# Fitting a minibinder to a basic patch on an EVE domain protein

An arginine on a loop of the target, an EVE domain-containing protein from Pentapetalae, lies among acidic and aromatic side chains of an 80-residue minibinder. Arginine can engage both kinds, since its flat, positively charged tip forms salt bridges and also offers a surface for packing. Nothing here has been assayed: all structures and effects on binding are a model's predictions.

Target sequence: MGNEGKQFWLLKTEPGEWSWEDQAANGGVTKWDGVKNKQAQKHLKSMNLTDLCFFYHSGAKARRVVGVVAVVKEWYGEGDVGGGAVDVKAVGEMRSPVDLKEMKGDRGLKGFALFRQPRLSVVPVPKEVWERVCDLGGGYEGDGKDGPVEDDDGGED

Starting binder: HFNSSSEEAANEEYIEIIKDQIEELKEDDDFDEEELESIIYFILEILEEGNPSDELRALIEEVIELVIEQMEKLEEAEQQ

Modelled complex:
Amino acid sequence: MGNEGKQFWLLKTEPGEWSWEDQAANGGVTKWDGVKNKQAQKHLKSMNLTDLCFFYHSGAKARRVVGVVAVVKEWYGEGDVGGGAVDVKAVGEMRSPVDLKEMKGDRGLKGFALFRQPRLSVVPVPKEVWERVCDLGGGYEGDGKDGPVEDDDGGED
Amino acid sequence: HFNSSSEEAANEEYIEIIKDQIEELKEDDDFDEEELESIIYFILEILEEGNPSDELRALIEEVIELVIEQMEKLEEAEQQ
């Protein structure tokens, strides 16, 4: 309860099973289920409404952050199916996908749990790590940074 | 005290992570080279950062042995 600020996460999916395109096209809202790992379930249970998650394509030929989803329904059990789920809603696509190799080469991301646990499908992301990954990708659609701010020479002025 | 609660918390977190990896390495036999290298790289980070506890050291020895077994499986598959 305490002084918890907004939390950030990373959700892994193999794009052949459930891609960013699938997530965005399906009204943007879907159940995030099938999480069997005990630590990953603990993380799912810790999520609050409006928490943000990187949408990460896993698998040998992907391994990149491609979008952002928001938690729109907190953890709920699924009877006897095993484990629980959250509901997430697509927020926006990364302006540039962020490859795992690019993140591993960034000194400011040393210690990111993504690098340490290749089989953990729900990953906590400290705020400073979230911000740095967003910087690497140029942010994401819907992050409120699309306006005519410092680096945008779009010519609206 | 030098070993503050933050350093003890990190050690405990590493123990939990390594235990999960041991279970995964024992249950799954489809790790690829990238995943195995990530596990080894994490172990090297732990060893460089400080003095892992005796419990963590023992778990590190176990996970290394399992990684070697998985690498041998990959090597055999590539030689077919």
């Amino acid at each position: 309860m305490g002084n918890e600020g907004k939390q950030f996460w990373l959700l892994k999916t193999e794009p052949g099973e459930w891609s960013w395109e699938d997530q965005a096209a399906n009204g943007g809202v879907t159940k995030w289920d099938g999480v069997k790992n005990k630590q990953a379930q603990k993380h799912l249970k810790s999520m609050n409404l409006t928490d943000l998650c990187f949408f990460y394509h896993s698998g040998a030929k992907a391994r990149r952050v491609v979008g952002v989803v928001a938690v729109v329904k907190e953890w709920y059990g699924e009877g006897d199916v095993g484990g629980g789920a959250v509901d997430v809603k697509a927020v926006g696509e990364m302006r540039s996908p962020v490859d795992l190799k690019e993140m591993k080469g960034d000194r400011g991301l040393k210690g990111f749990a993504l690098f340490r646990q290749p089989r953990l499908s729900v990953v906590p992301v400290p705020k400073e790590v979230w911000e740095r990954v967003c910087d690497l990708g140029g942010g994401y659609e819907g992050d409120g940074k699309d306006g005519p701010v410092e680096d945008d020479d779009g010519g609206e002025d | 005290h030098f070993n503050s609660s933050s350093e003890e918390a990190a050690n405990e977190e590493y123990i939990e992570i390594i235990k999960d990896q041991i279970e995964e390495l024992k249950e799954d036999d489809d790790f690829d080279e990238e995943e195995l290298e990530s596990i080894i790289y994490f172990i090297l980070e732990i060893l460089e950062e400080g003095n892992p506890s005796d419990e963590l050291r023992a778990l590190i020895e176990e996970v290394i042995e399992l990684v070697i077994e998985q690498m041998e499986k990959l090597e055999e598959a590539e030689q077919q």

That arginine is R119. The site also includes the target's neighboring R116, Q117 and P118, with R63 on a strand and K104 on a helix. The binder meets them with its first two helices and the connecting loop. Each round alters the incumbent, the best design so far, and is judged against it.

## Round 1: E35A and E45R

On the binder's second helix, E35 rests against target P118 and forms a salt bridge with R119, while E45 pairs with target R116. The double substitution is likely a major setback, and the starting design stays.

The model cannot place this variant reliably. Removing one negative charge and reversing another plausibly suits a basic site poorly, though their effects cannot be separated.

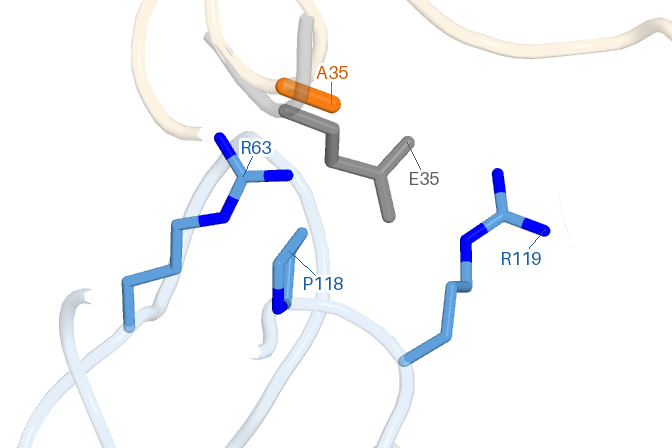
E35A laid onto the earlier pose, with the old side chain gray, the new one orange, and target R63, P118 and R119 blue. Each close-up shows one of several predicted models, with close polar atoms joined by dashes; the discussion ignores those that don't recur across predictions.

## Round 2: F42E

F42, on the binder's second helix, lies against target R116. Assuming the binder acquires F42E, the complex is predicted to be less stable, so phenylalanine remains.

The glutamate still touches R116 but forms no salt bridge. An aromatic face may suit this arginine better than an opposite charge in an unhelpful position.

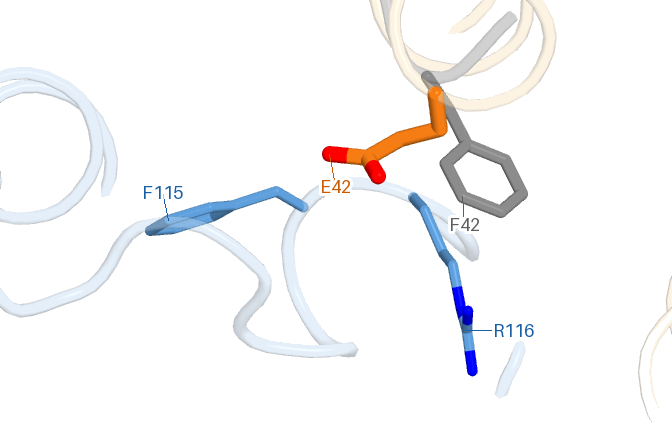
F42E beside target F115 and R116.

## Round 3: E24L and E35K

Binder E24, on the first helix, leans on target R119, which is also the salt-bridge partner of binder E35. These substitutions are expected to weaken the complex greatly and are discarded.

No dependable binding arrangement emerges. A lysine facing R119 probably brings repulsion, although the leucine may contribute too.

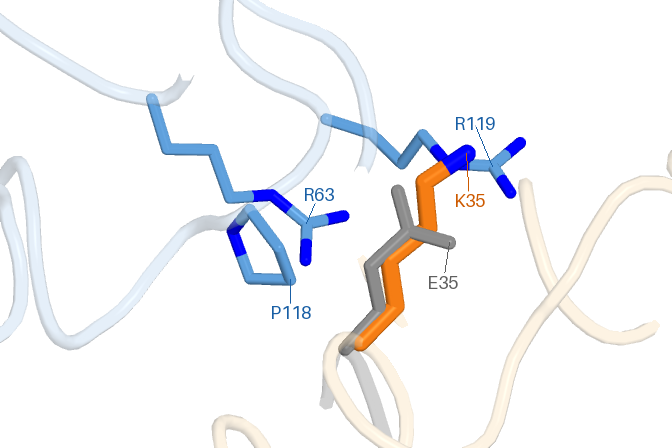
E35K laid onto the earlier pose, near target R63, P118 and R119.

## Round 4: D20G and E45R

Binder D20, on the first helix, grazes target N37 and Q39, while E45 pairs with target R116. The combination is likely a setback, and the incumbent stands.

G20 has no lasting contact, and R45 only brushes target K110 and G111. The lost bridge to R116 is a plausible cause, though glycine can also loosen a helix.

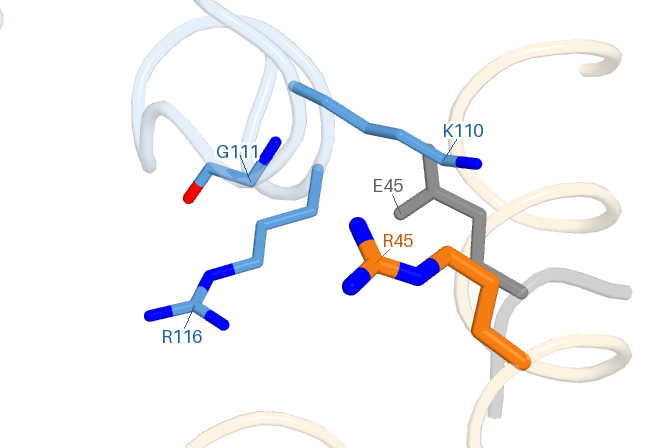
E45R with target K110, G111 and R116.

## Round 5: E35D

This substitution keeps the charge of binder E35 but shortens its reach toward target P118 and R119. With E35D, the modelled complex is less stable, so glutamate stays.

D35 retains both contacts and even pairs with target R63, so the contacts alone do not explain the loss. Perhaps the shorter side chain makes them with poorer geometry.

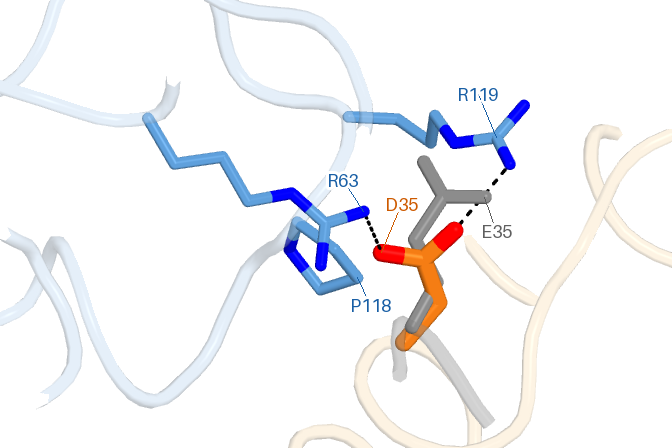
E35D among target R63, P118 and R119.

## Round 6: D32E

D32, in the binder's connecting loop, forms a salt bridge with target R63. Lengthening it by one carbon is expected to weaken the complex, and the substitution is dropped.

E32 makes the same bridge, leaving the cause unclear. A more flexible side chain may cost more to hold in place.

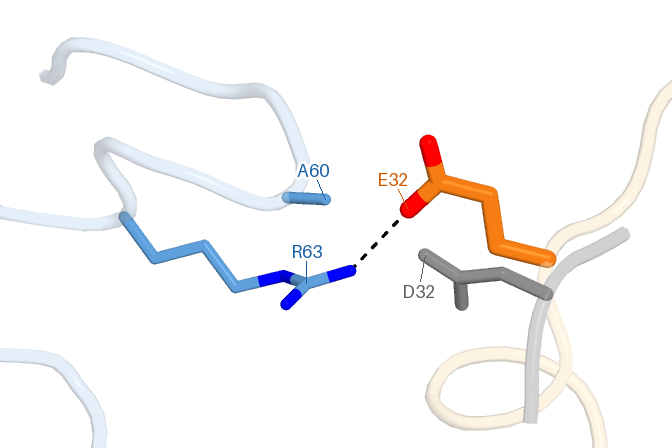
D32E near target A60 and R63.

## Round 7: Q21N and I64L

Binder Q21, on the first helix, hydrogen-bonds to the backbone of target R116, while I64, on the third, has no regular target contact. The pair is likely an improvement and enters the incumbent.

N21 keeps the backbone bond, and L64 stays out of the interface. Binder I17 now also packs against target R116, and binder D20 and E24 gain hydrogen bonds to target Q117 and N37, respectively. The shorter amide may draw the first helix closer, but I64L could matter through the fold.

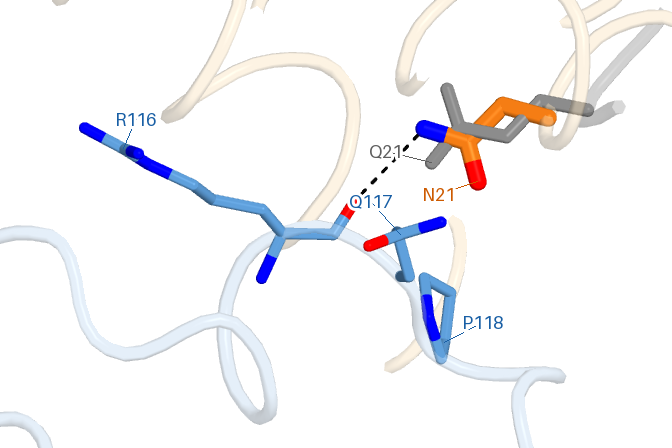
Q21N alongside target R116, Q117 and P118.

## Round 8: E65A

E65, on the binder's third helix, has no consistent partner on the target. Assuming the binder acquires E65A, the complex is predicted to be more stable, and the substitution is carried forward.

A65 has no partner either, so contacts offer no explanation. Alanine favors helices and might steady the binder itself.

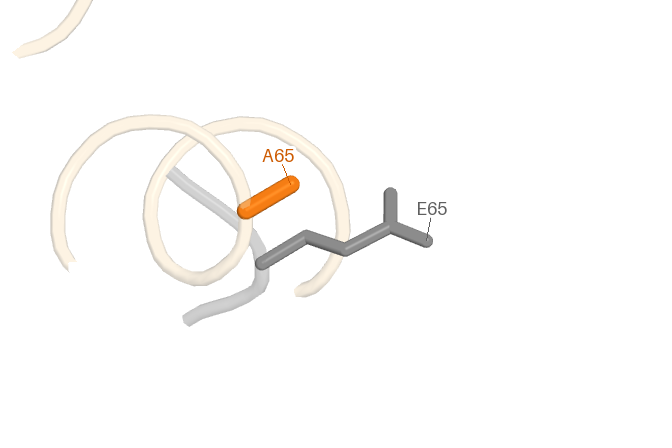
E65A, with no target residue close enough to draw.

## Round 9: E24Q and D32G

Binder E24 now hydrogen-bonds to target N37 and rests on R119, while binder D32 pairs with target R63. Neutralizing both is expected to weaken the complex, so neither substitution is kept.

Q24 holds the packing but loses the hydrogen bond, and G32 lets go of the target. A bridge that binder E35 makes to R63 in the incumbent also disappears. Leaving R63 without these acidic partners probably accounts for part of the loss.

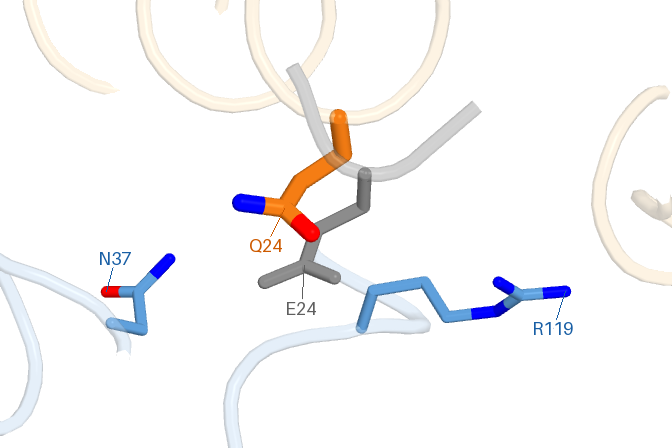
E24Q with target N37 and R119.

## Round 10: D20G

In the incumbent, binder D20 hydrogen-bonds to target N37 and Q117. D20G alone is likely a wash, and aspartate remains.

G20 only skims Q117. Binder N21 gains packing against that residue, while binder E34 loses its packing against target R63. The aspartate's bonds seem dispensable, which points toward E45R as the trouble in round 4, although the background has since changed.

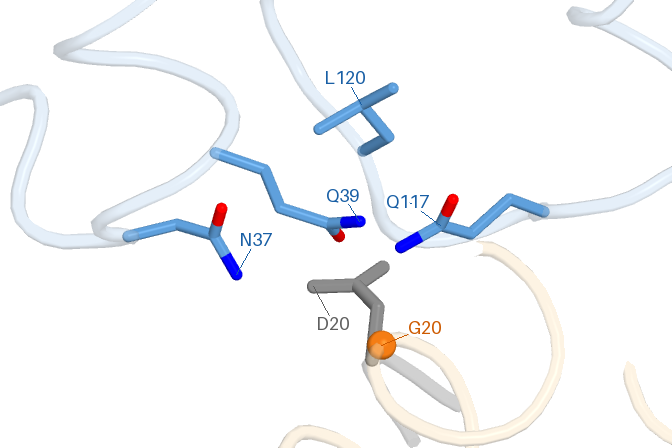
D20G amid target N37, Q39, Q117 and L120.

## Round 11: N21S

Binder N21 holds the hydrogen bond to the backbone of target R116. With serine in its place, the computed complex is less stable, so asparagine stays.

S21 makes no sustained contact. Binder I17 also comes off R116, and D20 loses its bonds to target N37 and Q117. Serine is probably too short to make a link that positions this stretch of helix.

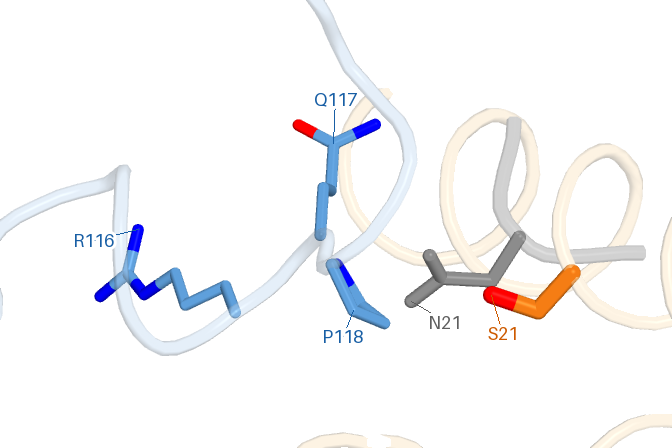
N21S alongside target R116, Q117 and P118.

## Round 12: F31Q

F31, in the binder's loop, presses against target R119. F31Q is expected to weaken the complex sharply and is set aside.

Q31 still lies against R119, so no lost partner explains so large an effect. The ring may provide a broader surface for the arginine, or help shape the loop.

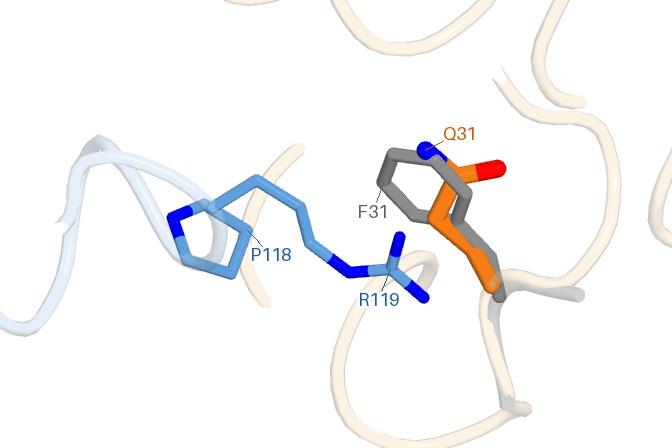
F31Q next to target P118 and R119.

## Round 13: D28A and Y41M

Binder D28, in the loop, forms a salt bridge with target R119, whereas Y41, on the second helix, has no settled target contact. Together the substitutions are likely an improvement, and both join the incumbent.

A28 scarcely reaches R119, and M41 gains no partner, so the contacts do not explain the gain. The bridge may be redundant with binder D30 and E35 also serving R119, but neither substitution can be credited alone.

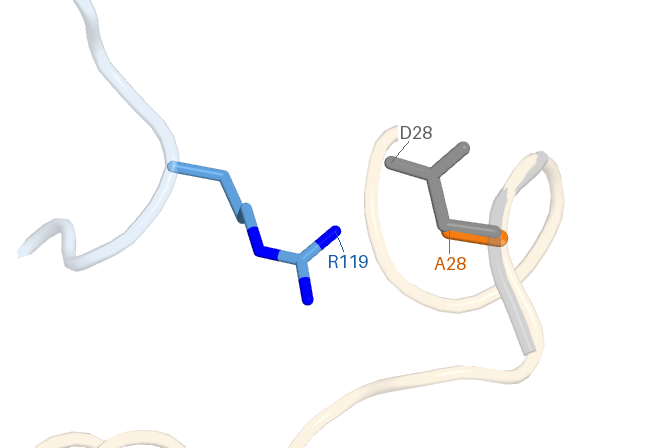
D28A beside target R119.

## Round 14: E13Q and D32W

Binder E13, on the first helix, has a salt bridge to target R116, as binder D32 has to target R63. Should the binder acquire both substitutions, the complex is predicted to be less stable, and the incumbent holds.

Q13 merely grazes R116, W32 settles against target A60, and binder E35 again loses R63. The new packing apparently cannot make up for the lost charge pairs.

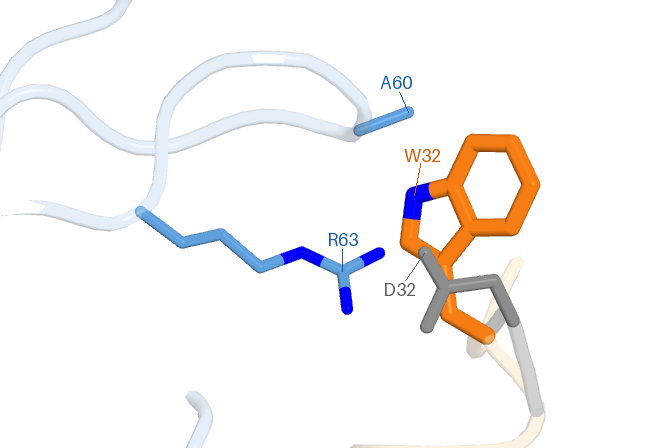
D32W near target A60 and R63.

## Round 15: N21R and E35D

Binder N21 bonds to the backbone of target R116, while E35 bridges target R63 and R119 and packs against P118 and R119. The pair is expected to weaken the complex severely and is rejected.

The model finds no convincing placement. E35D was unfavorable alone in an earlier background, and a bulky positive residue near R116 probably compounds the problem.

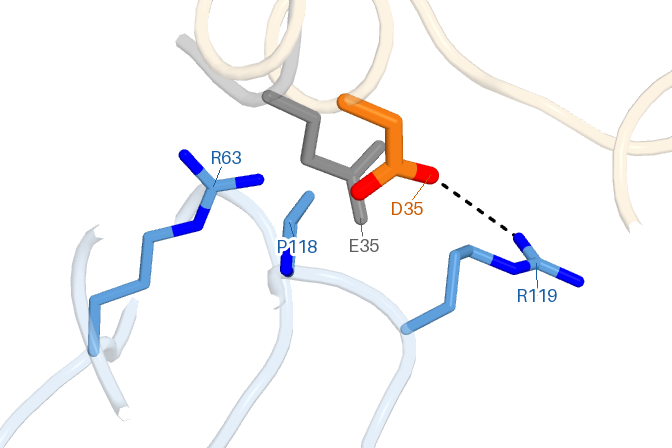
E35D laid onto the earlier pose, with target R63, P118 and R119.

## Round 16: E16L and E49D

Binder E16, on the first helix, lightly touches target Q39, and E49, on the second, just reaches target K110. These substitutions are likely a wash, leaving the incumbent in place.

L16 makes a backbone hydrogen bond to Q39, while D49 has no persistent contact. Both positions seem too peripheral for these changes to matter much.

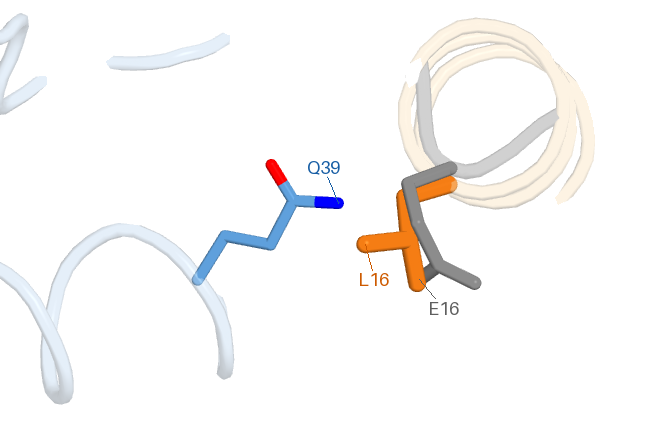
E16L beside target Q39.

## The resulting design

The best design overall comes from round 13 and carries Q21N, D28A, Y41M, I64L and E65A. It is predicted to be far better than the start, with a confidently modelled interface.

Final binder: HFNSSSEEAANEEYIEIIKDNIEELKEADDFDEEELESIIMFILEILEEGNPSDELRALIEEVLALVIEQMEKLEEAEQQ

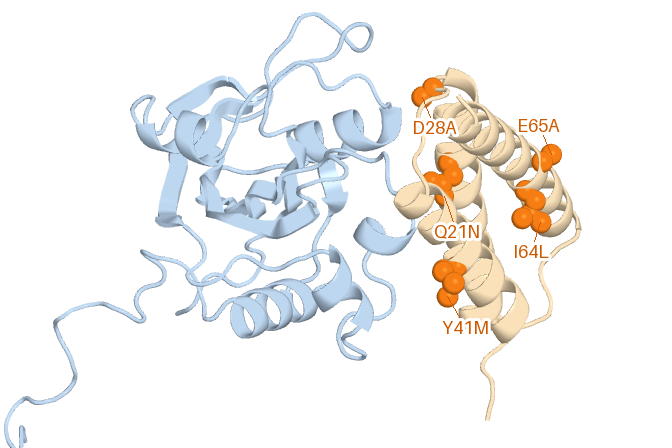
The whole final complex, with the target pale blue, the binder pale orange, and side chains that differ from the start as orange spheres.

## What this target wants

The predictions favor acidic side chains of the proper length facing the target's arginines. Glutamate is preferred at binder position 35, between target R63 and R119, and aspartate at 32, against R63. Binder E13 and E45, which pair with target R116, and E24, which meets N37 and R119, also look worth keeping, though each is changed only in combination.

They also favor phenylalanine at binder positions 31 and 42, against target R119 and R116, and an amide at 21 that reaches the R116 backbone, asparagine in the best design. Binder I17, D30, E34, S38 and I39 complete the modelled interface but remain untested. Positions 16, 20, 28 and 49 appear tolerant, and alanine at 65 shows that predicted gains can arise away from the interface.

The changes to avoid, on these predictions, are adding positive charge opposite the arginines, stripping R63 of its acidic partners, trading the aromatic rings for polar side chains, and shortening position 21 until it no longer reaches the target's backbone.